Engineer: The target is acyl carrier protein, with this sequence: MERQEIIEGLVEILKTVRTVDQEKLVNITEETDFIADLGTPSTEMINIAAKTEQKFGIEFDDDDIDDLGSKVKDVVDLIVRTQAKG

The starting minibinder is: SNRRIAELRAKLVAIVESVRDGKLAPDNETLDEVTEIFTEWGELGITSAQLDLVDDDLDEIQKTANPPAAELIRIALFFTRVLRRR

Computed backbone of the complex, before any changes:
């Protein structure tokens, strides 16, 4: 998948996340930080990861989730890498 | 409080068992419910010893889990690791 398509999919996931200010979703870029910019709690990051696995039909390795950064590009890179494996 | 922590533990077990028993779909709403439990546990200051009890409950259910319940348990265990790191 192209990176922009992945970002659009992540925006759709973020629309379902109650802790996210919906007005901020119009300005999502790869440099957007889920925690610093969107105020996402660390527990919500696990929810977002789980919803991402379901939407993209992938399963992240435990180490990849444990080491995951908080920026949109970190999640996009992980999705691309995980799709390439399988 | 310890009472509230125990109430949420019972709630998590009920959710996982309901998914196993086909009474609850493992959908976005269910993921949101589980996320709220772990978020509140973080606010309540759940200890590693209390999280060990949660791990024990999840391991016990895992013995009879079907694929949907097993996936939810995998996700719940990610949540317990997030809280242990806080």
């Amino acid at each position: 998948m192209e990176r922009q398509e992945i970002i659009e999919g992540l925006v759709e996931i973020l629309k379902t996340v109650r802790t996210v200010d919906q007005e901020k979703l119009v300005n999502i870029t790869e440099e957007t930080d889920f925690i610093a910019d969107l105020g996402t709690p660390s527990t919500e990051m696990i929810n977002i990861a789980a919803k991402t696995e379901q939407k993209f039909g992938i399963e992240f390795d435990d180490d990849d989730i444990d080491d995951l950064g908080s920026k949109v590009k970190d999640v996009v890179d992980l999705i691309v890498r995980t799709q390439a494996k399988g | 409080s310890n009472r509230r922590i125990a109430e949420l533990r019972a709630k998590l077990v009920a959710i996982v068992e309901s998914v196993r028993d086909g009474k609850l779909a493992p959908d976005n709403e269910t993921l949101d419910e589980v996320t709220e439990i772990f978020t509140e546990w973080g606010e309540l200051g759940i200890t590693s010893a209390q999280l060990d009890l949660v791990d024990d409950d999840l391991d016990e259910i895992q013995k009879t889990a079907n694929p949907p319940a097993a996936e939810l348990i995998r996700i719940a265990l990610f949540f317990t690791r997030v809280l242990r790191r806080r």

Analyst: Every structure and outcome here comes from computational prediction, not from measurement.

Engineer: The first trial makes the binder substitutions F78→Y and F79→Y. What is the consequence for binding?

Analyst: Greatly reduced binding is predicted. In binder helix 4, F78 rests against target I46, D62 and I65, and F79 against target T43 and I46. The tyrosines keep those contacts and add hydrogen bonds to target D62 and the backbone of F60, T43 and N47. Burying the hydroxyls may cost more than those bonds repay.

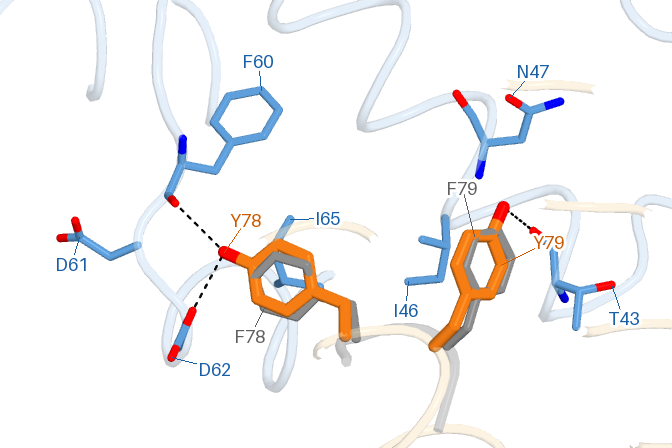
F78→Y and F79→Y, with old side chains in gray, new ones in orange, and target residues including T43, I46, N47 and D62 in blue. Dashes in these pictures mark polar contacts in a single prediction; the text counts only contacts that most of the models share.

Engineer: Is R81→N enhancing, neutral or detrimental for affinity?

Analyst: Neutral, as modelled. R81 in helix 4 forms a salt bridge with target D66, while asparagine finds no lasting partner. That bridge seems dispensable, perhaps because binder R85 also pairs with D66. The starting design remains the parent sequence.

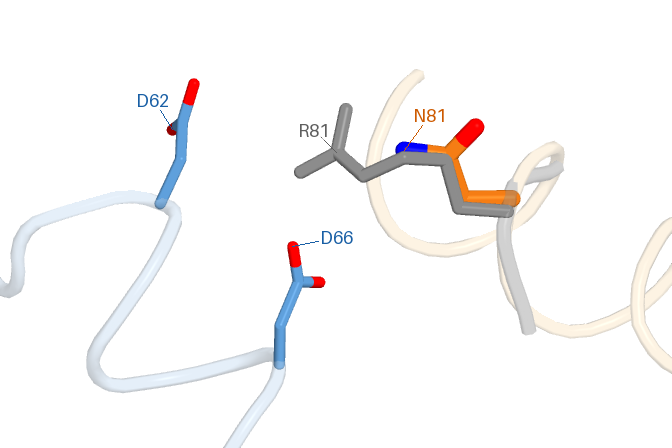
R81→N beside target D62 and D66.

Engineer: Give a verdict on F78→Y with F79→W: tighter, looser or the same?

Analyst: Much looser, by prediction. The binder can no longer be placed reliably, so there are no new contacts to read. Both phenylalanines sit against target I46, where larger rings may not fit.

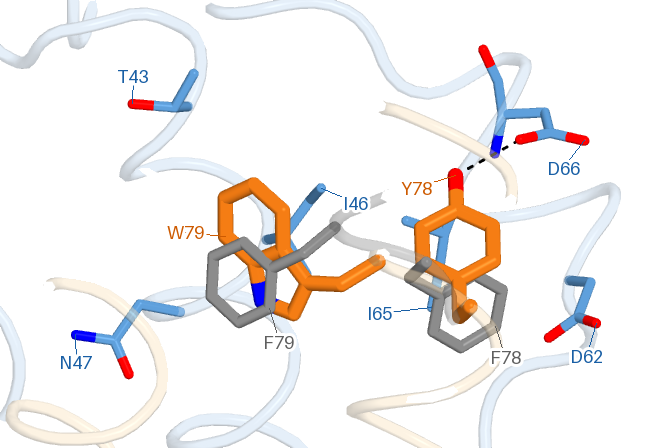
F78→Y and F79→W near target T43, I46, D62 and I65.

Engineer: With F79→W and L83→Y, does the binder become less sticky?

Analyst: Yes, it is expected to be far less sticky. In the parent sequence, F79 lies against target T43 and I46, while L83, also in helix 4, only grazes T43. The variant has no dependable bound arrangement. Tryptophan at 79 is shared with the previous trial and is a suspect, though neither trial isolates it.

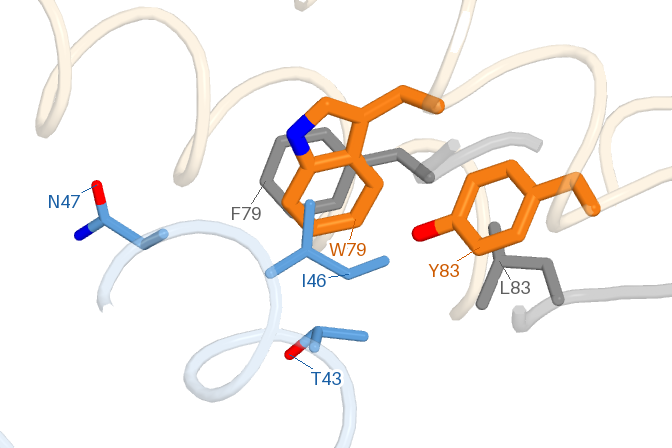
F79→W and L83→Y near target T43, I46 and N47.

Engineer: What is your best estimate for I75→Q with F78→M: do they strengthen, weaken or preserve binding?

Analyst: They preserve it, by this computed estimate. Glutamine in helix 4 touches target A50, as isoleucine does. Methionine keeps target I46 and I65 but loses D62, and other binder residues pick up some packing. A flexible nonpolar chain can apparently stand in for the ring at 78. Neither substitution is kept.

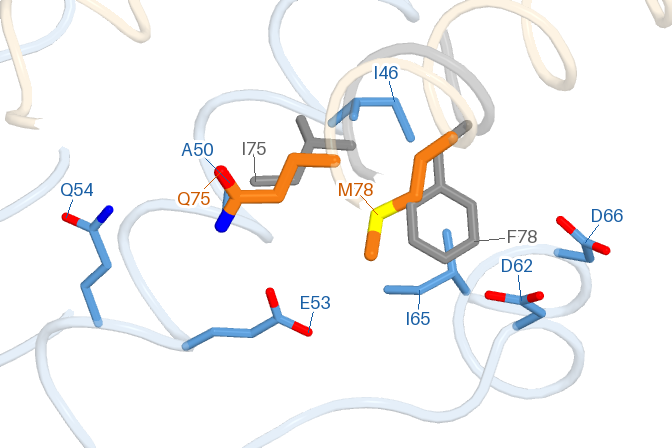
I75→Q and F78→M with target I46, A50, D62 and I65.

Engineer: Indicate whether D32→N raises, lowers or preserves binding.

Analyst: It raises predicted binding. D32 in helix 2 hydrogen-bonds to target N47 and forms a salt bridge with K51, but sits near the target's negative E44. Neutral asparagine hydrogen-bonds to target N47, K51 and the T16 backbone, and leans on R18. Binder E29 also gains a salt bridge with target R18, although binder V82 loses touch with target S42. Removing repulsion while keeping hydrogen bonds probably explains the gain. D32→N joins the parent sequence.

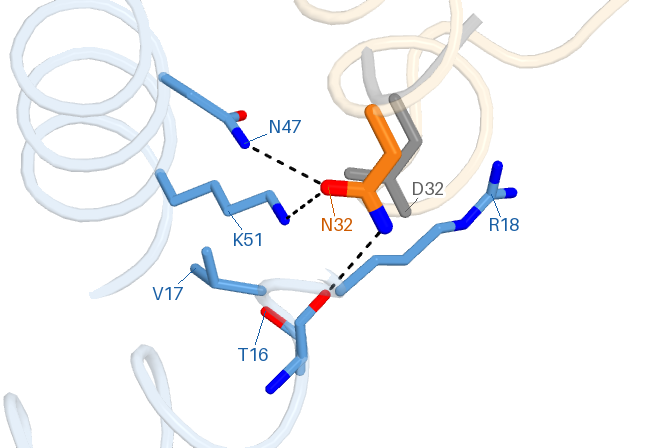
D32→N among target T16, R18, N47 and K51.

Engineer: Summarise the binding consequence of F78→Y with R85→I.

Analyst: Reduced binding, in the prediction. Tyrosine keeps the contacts with target I46, D62 and I65. R85 in helix 4 holds target D66 through a salt bridge, packing and a backbone hydrogen bond, all of which isoleucine gives up. Binder R74 also loses its bond to the target F60 backbone. Either substitution could be responsible.

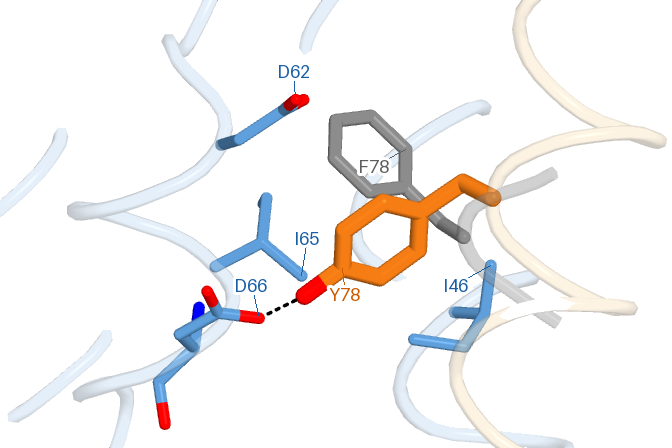
F78→Y against target I46, D62, I65 and D66.

Engineer: How would you classify R74→F: enhancing, neutral or detrimental?

Analyst: Strongly detrimental to modelled affinity. R74 in helix 4 forms a salt bridge with target E53, lies along E59 and hydrogen-bonds to the F60 backbone. With phenylalanine, the binder's placement becomes uncertain. This acidic patch likely needs the positive charge and hydrogen-bond donors that the ring lacks.

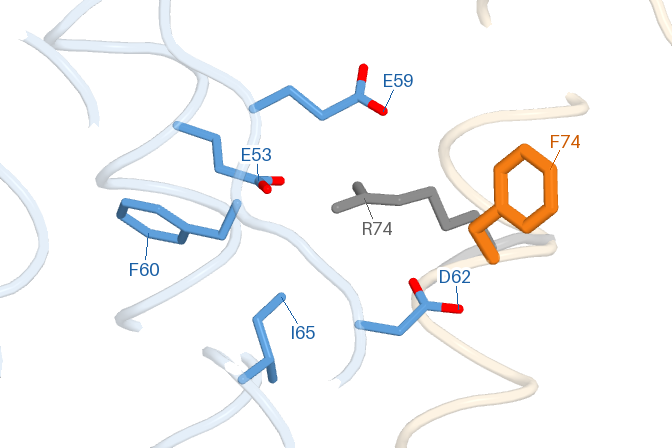
R74→F laid onto the earlier design's pose, near target E53, E59 and F60.

Engineer: Is binding tighter, looser or the same with I75→V and F79→Y?

Analyst: Much looser, as computed. Valine still meets target A50. Tyrosine keeps target T43 and I46 and again bonds to the backbone of T43 and N47, so the contacts do not explain the drop. Its appearance in two large losses suggests that position 79 tolerates a hydroxyl poorly, though valine may contribute.

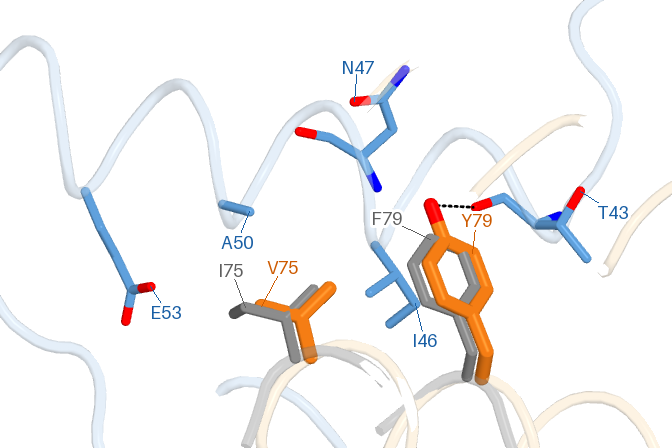
I75→V and F79→Y with target T43, I46, N47 and A50.

Engineer: Do L83→M and R85→E make the binder less sticky?

Analyst: Yes, less sticky by prediction. Methionine, like leucine, only brushes target T43. Glutamate loses the arginine's hold on target D66 and puts a negative charge near that acidic residue. The charge reversal is the likelier cause, but it is not tested alone.

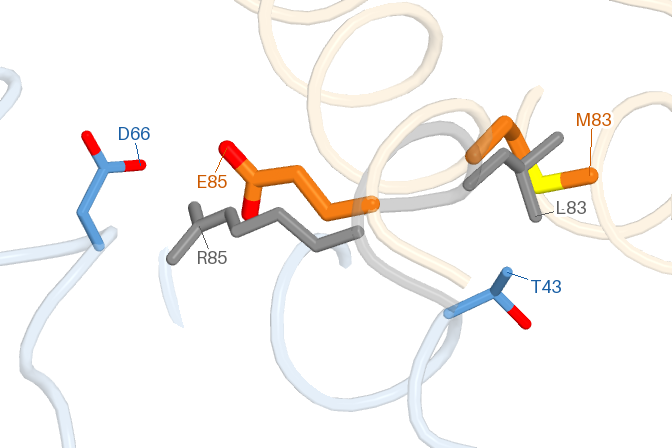
L83→M and R85→E near target T43 and D66.

Engineer: Would you estimate that V82→H strengthens, weakens or preserves binding?

Analyst: It strengthens binding, by this prediction. V82 in helix 4 touches only target I46. Histidine also reaches target S42 and T43 and hydrogen-bonds to S42, although binder R85 loses its salt bridge with target D66. The larger side chain seems to cover this end of the target helix better. V82→H is carried forward alongside D32→N.

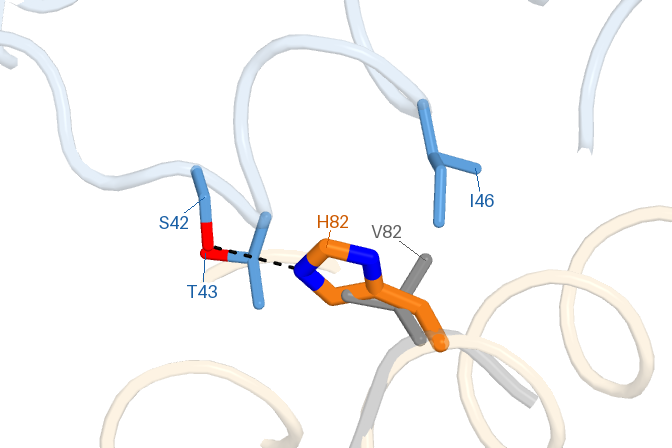
V82→H beside target S42, T43 and I46.

Engineer: Do N32→R and F79→Q raise, lower or preserve binding?

Analyst: They lower predicted binding sharply, and no trustworthy complex emerges. Arginine may disrupt the hydrogen bonds that N32 makes and be repelled by target R18 and K51. Glutamine removes the ring that covers target T43 and I46. Their effects cannot be separated here.

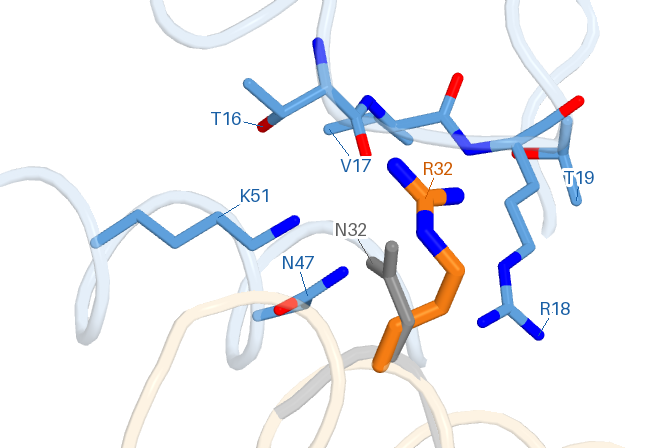
N32→R laid onto the earlier design's pose, near target T16, R18, N47 and K51.

Engineer: What happens to binding with R81→D and L83→F?

Analyst: Greatly reduced binding is expected. Aspartate loses the salt bridge with target D66. Phenylalanine settles on target T43, while binder H82 loses its packing on target S42 and T43. Binder R74 and R85 gain salt bridges, but these do not compensate. Since asparagine is tolerated at 81 in an earlier parent sequence, repulsion from the new acid or crowding by the ring seems likelier than the missing bridge alone.

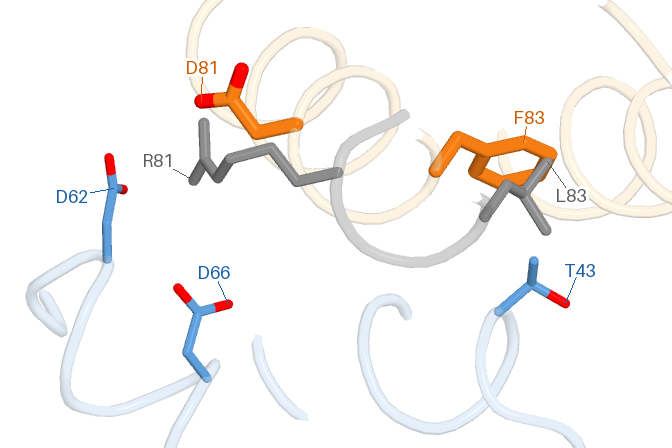
R81→D and L83→F near target T43, D62 and D66.

Engineer: Classify the effect of R74→G on affinity.

Analyst: Highly detrimental, as modelled. Glycine has no side chain to pair with target E53 or lie against E59, and the binder finds no convincing position. It may also destabilise helix 4, but the similar result with phenylalanine points to the loss of arginine itself.

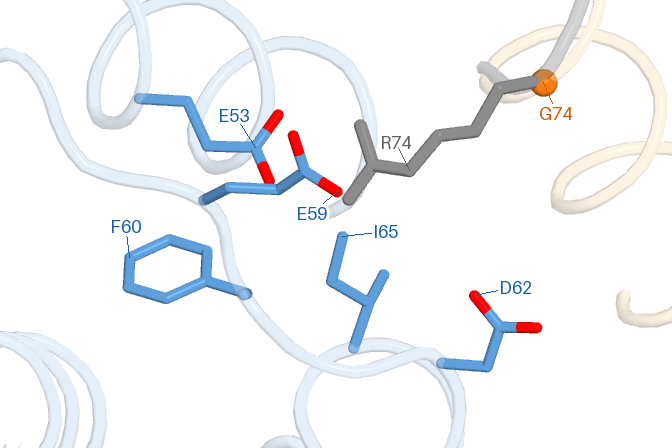
R74→G laid onto the earlier design's pose, near target E53, E59 and D62.

Engineer: What is the verdict on H82→L: tighter, looser or the same?

Analyst: About the same predicted binding. Leucine touches target T43 but gives up I46 and S42, so histidine's hydrogen bond appears inessential. Both side chains reach T43, which valine does not, and that reach may be what matters. H82 stays in the parent sequence.

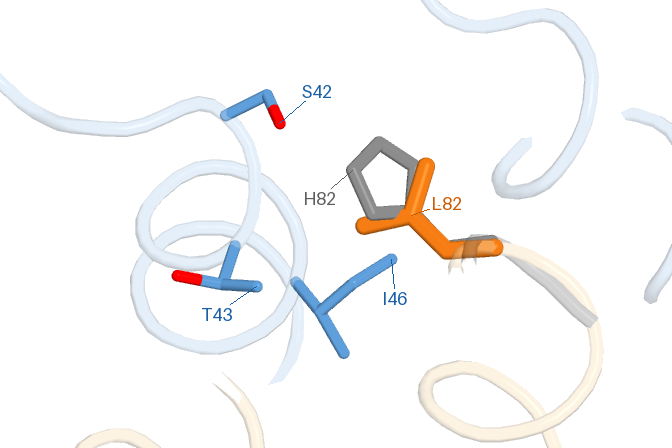
H82→L beside target S42, T43 and I46.

Engineer: With P26→V and E71→Y, is the binder less sticky?

Analyst: No, it is predicted to become stickier. Binder position 26, in a loop, keeps its backbone hydrogen bond to target Q54. E71 in helix 4 sits near the like charges of target E53 and E59. Tyrosine instead hydrogen-bonds to target E53 and the A50 backbone and rests on Q54. Binder R74 trades packing on target E59 for a salt bridge with D62. Relief of repulsion is a plausible reason, though neither substitution is tested alone. Both enter the parent sequence.

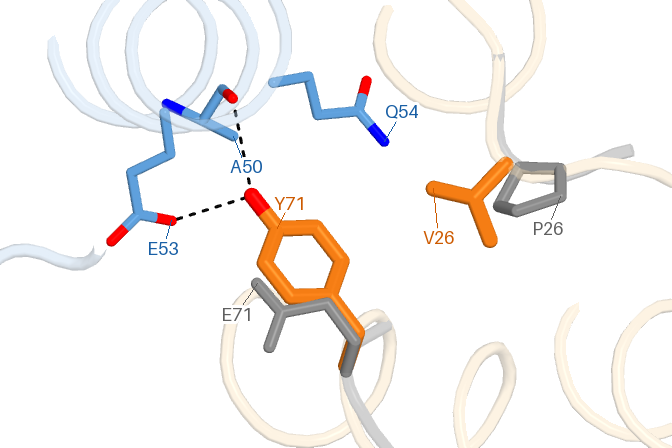
P26→V and E71→Y with target A50, E53 and Q54.

Engineer: What is your estimate for L31→F with E36→M?

Analyst: Binding is preserved, by the computed estimate. In helix 2, phenylalanine keeps leucine's contacts with target A50 and K51 and adds Q54, while methionine gives up the salt bridge with target R18. Target Q54 also swaps its hydrogen bond from binder V26 to binder Y71. Gains and losses may cancel, and the parent sequence is unchanged.

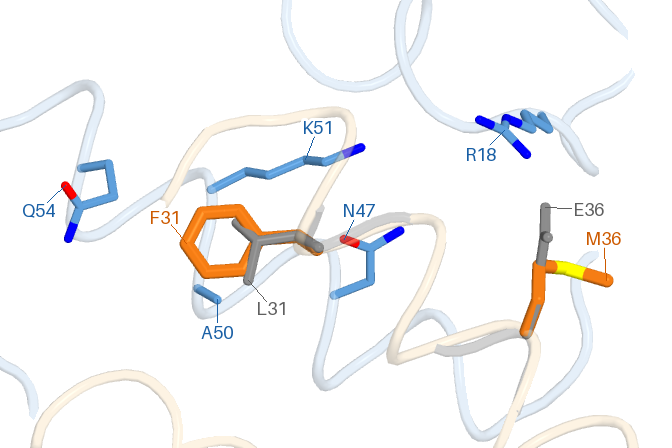
L31→F and E36→M near target R18, A50, K51 and Q54.

Engineer: Indicate whether T35→S with R74→G raises, lowers or preserves binding.

Analyst: It lowers modelled binding greatly. T35 in helix 2 nestles against target T43, E44 and N47, whereas serine packs only against N47 and hydrogen-bonds to E44. Glycine forfeits the salt bridges with target E53 and D62 and the bond to the F60 backbone. R74→G alone causes a large loss in an earlier parent sequence, so it probably suffices here, leaving the effect of serine unknown.

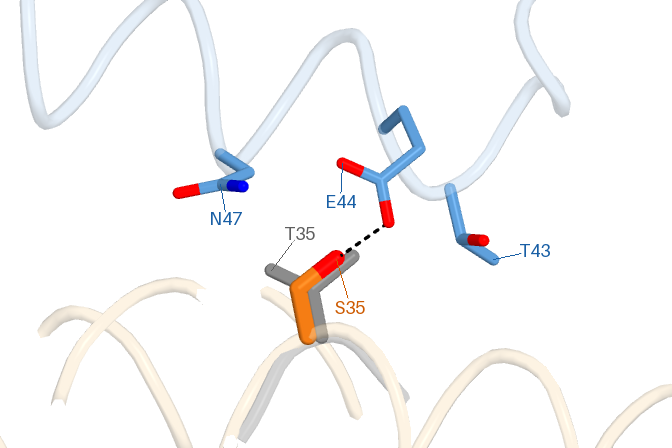
T35→S beside target T43, E44 and N47.

Engineer: Which design comes out best overall?

Analyst: The one carrying P26→V, D32→N, E71→Y and V82→H, which has a confidently modelled interface and far better predicted binding than the start. Its sequence is: SNRRIAELRAKLVAIVESVRDGKLAVDNETLNEVTEIFTEWGELGITSAQLDLVDDDLDEIQKTANPPAAYLIRIALFFTRHLRRR

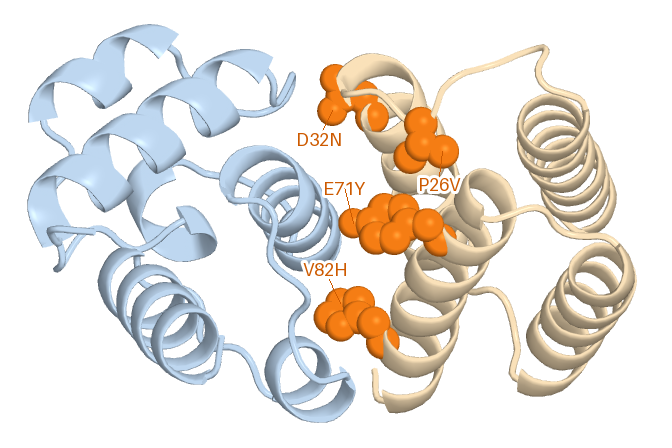
The whole final complex, with the target in pale blue, the binder in pale orange and side chains that differ from the start as orange spheres.

Engineer: What does this target want from a binder?

Analyst: The predictions favor a nonpolar center on helix 4, with binder F78 and F79 covering target I46 and its neighbors. Methionine appears acceptable at 78, but every variant with tyrosine there, or with any replacement of F79, fares worse, always in combination with another substitution. Binder position 82 seems to prefer a side chain that reaches target T43, such as histidine or leucine.

Around that center, charge appears to matter. Binder R74, facing target E53 and D62, is the clearest requirement. R85 near target D66 looks worth keeping, while R81 can give way to asparagine. On helix 2, neutral N32 suits the mixed charges of target R18, E44 and K51, and on helix 4, Y71 is favored in company with loop residue V26. The predictions argue against removing R74, enlarging the central rings, or placing acids at binder positions 32, 71, 81 and 85, where they face acids on the target.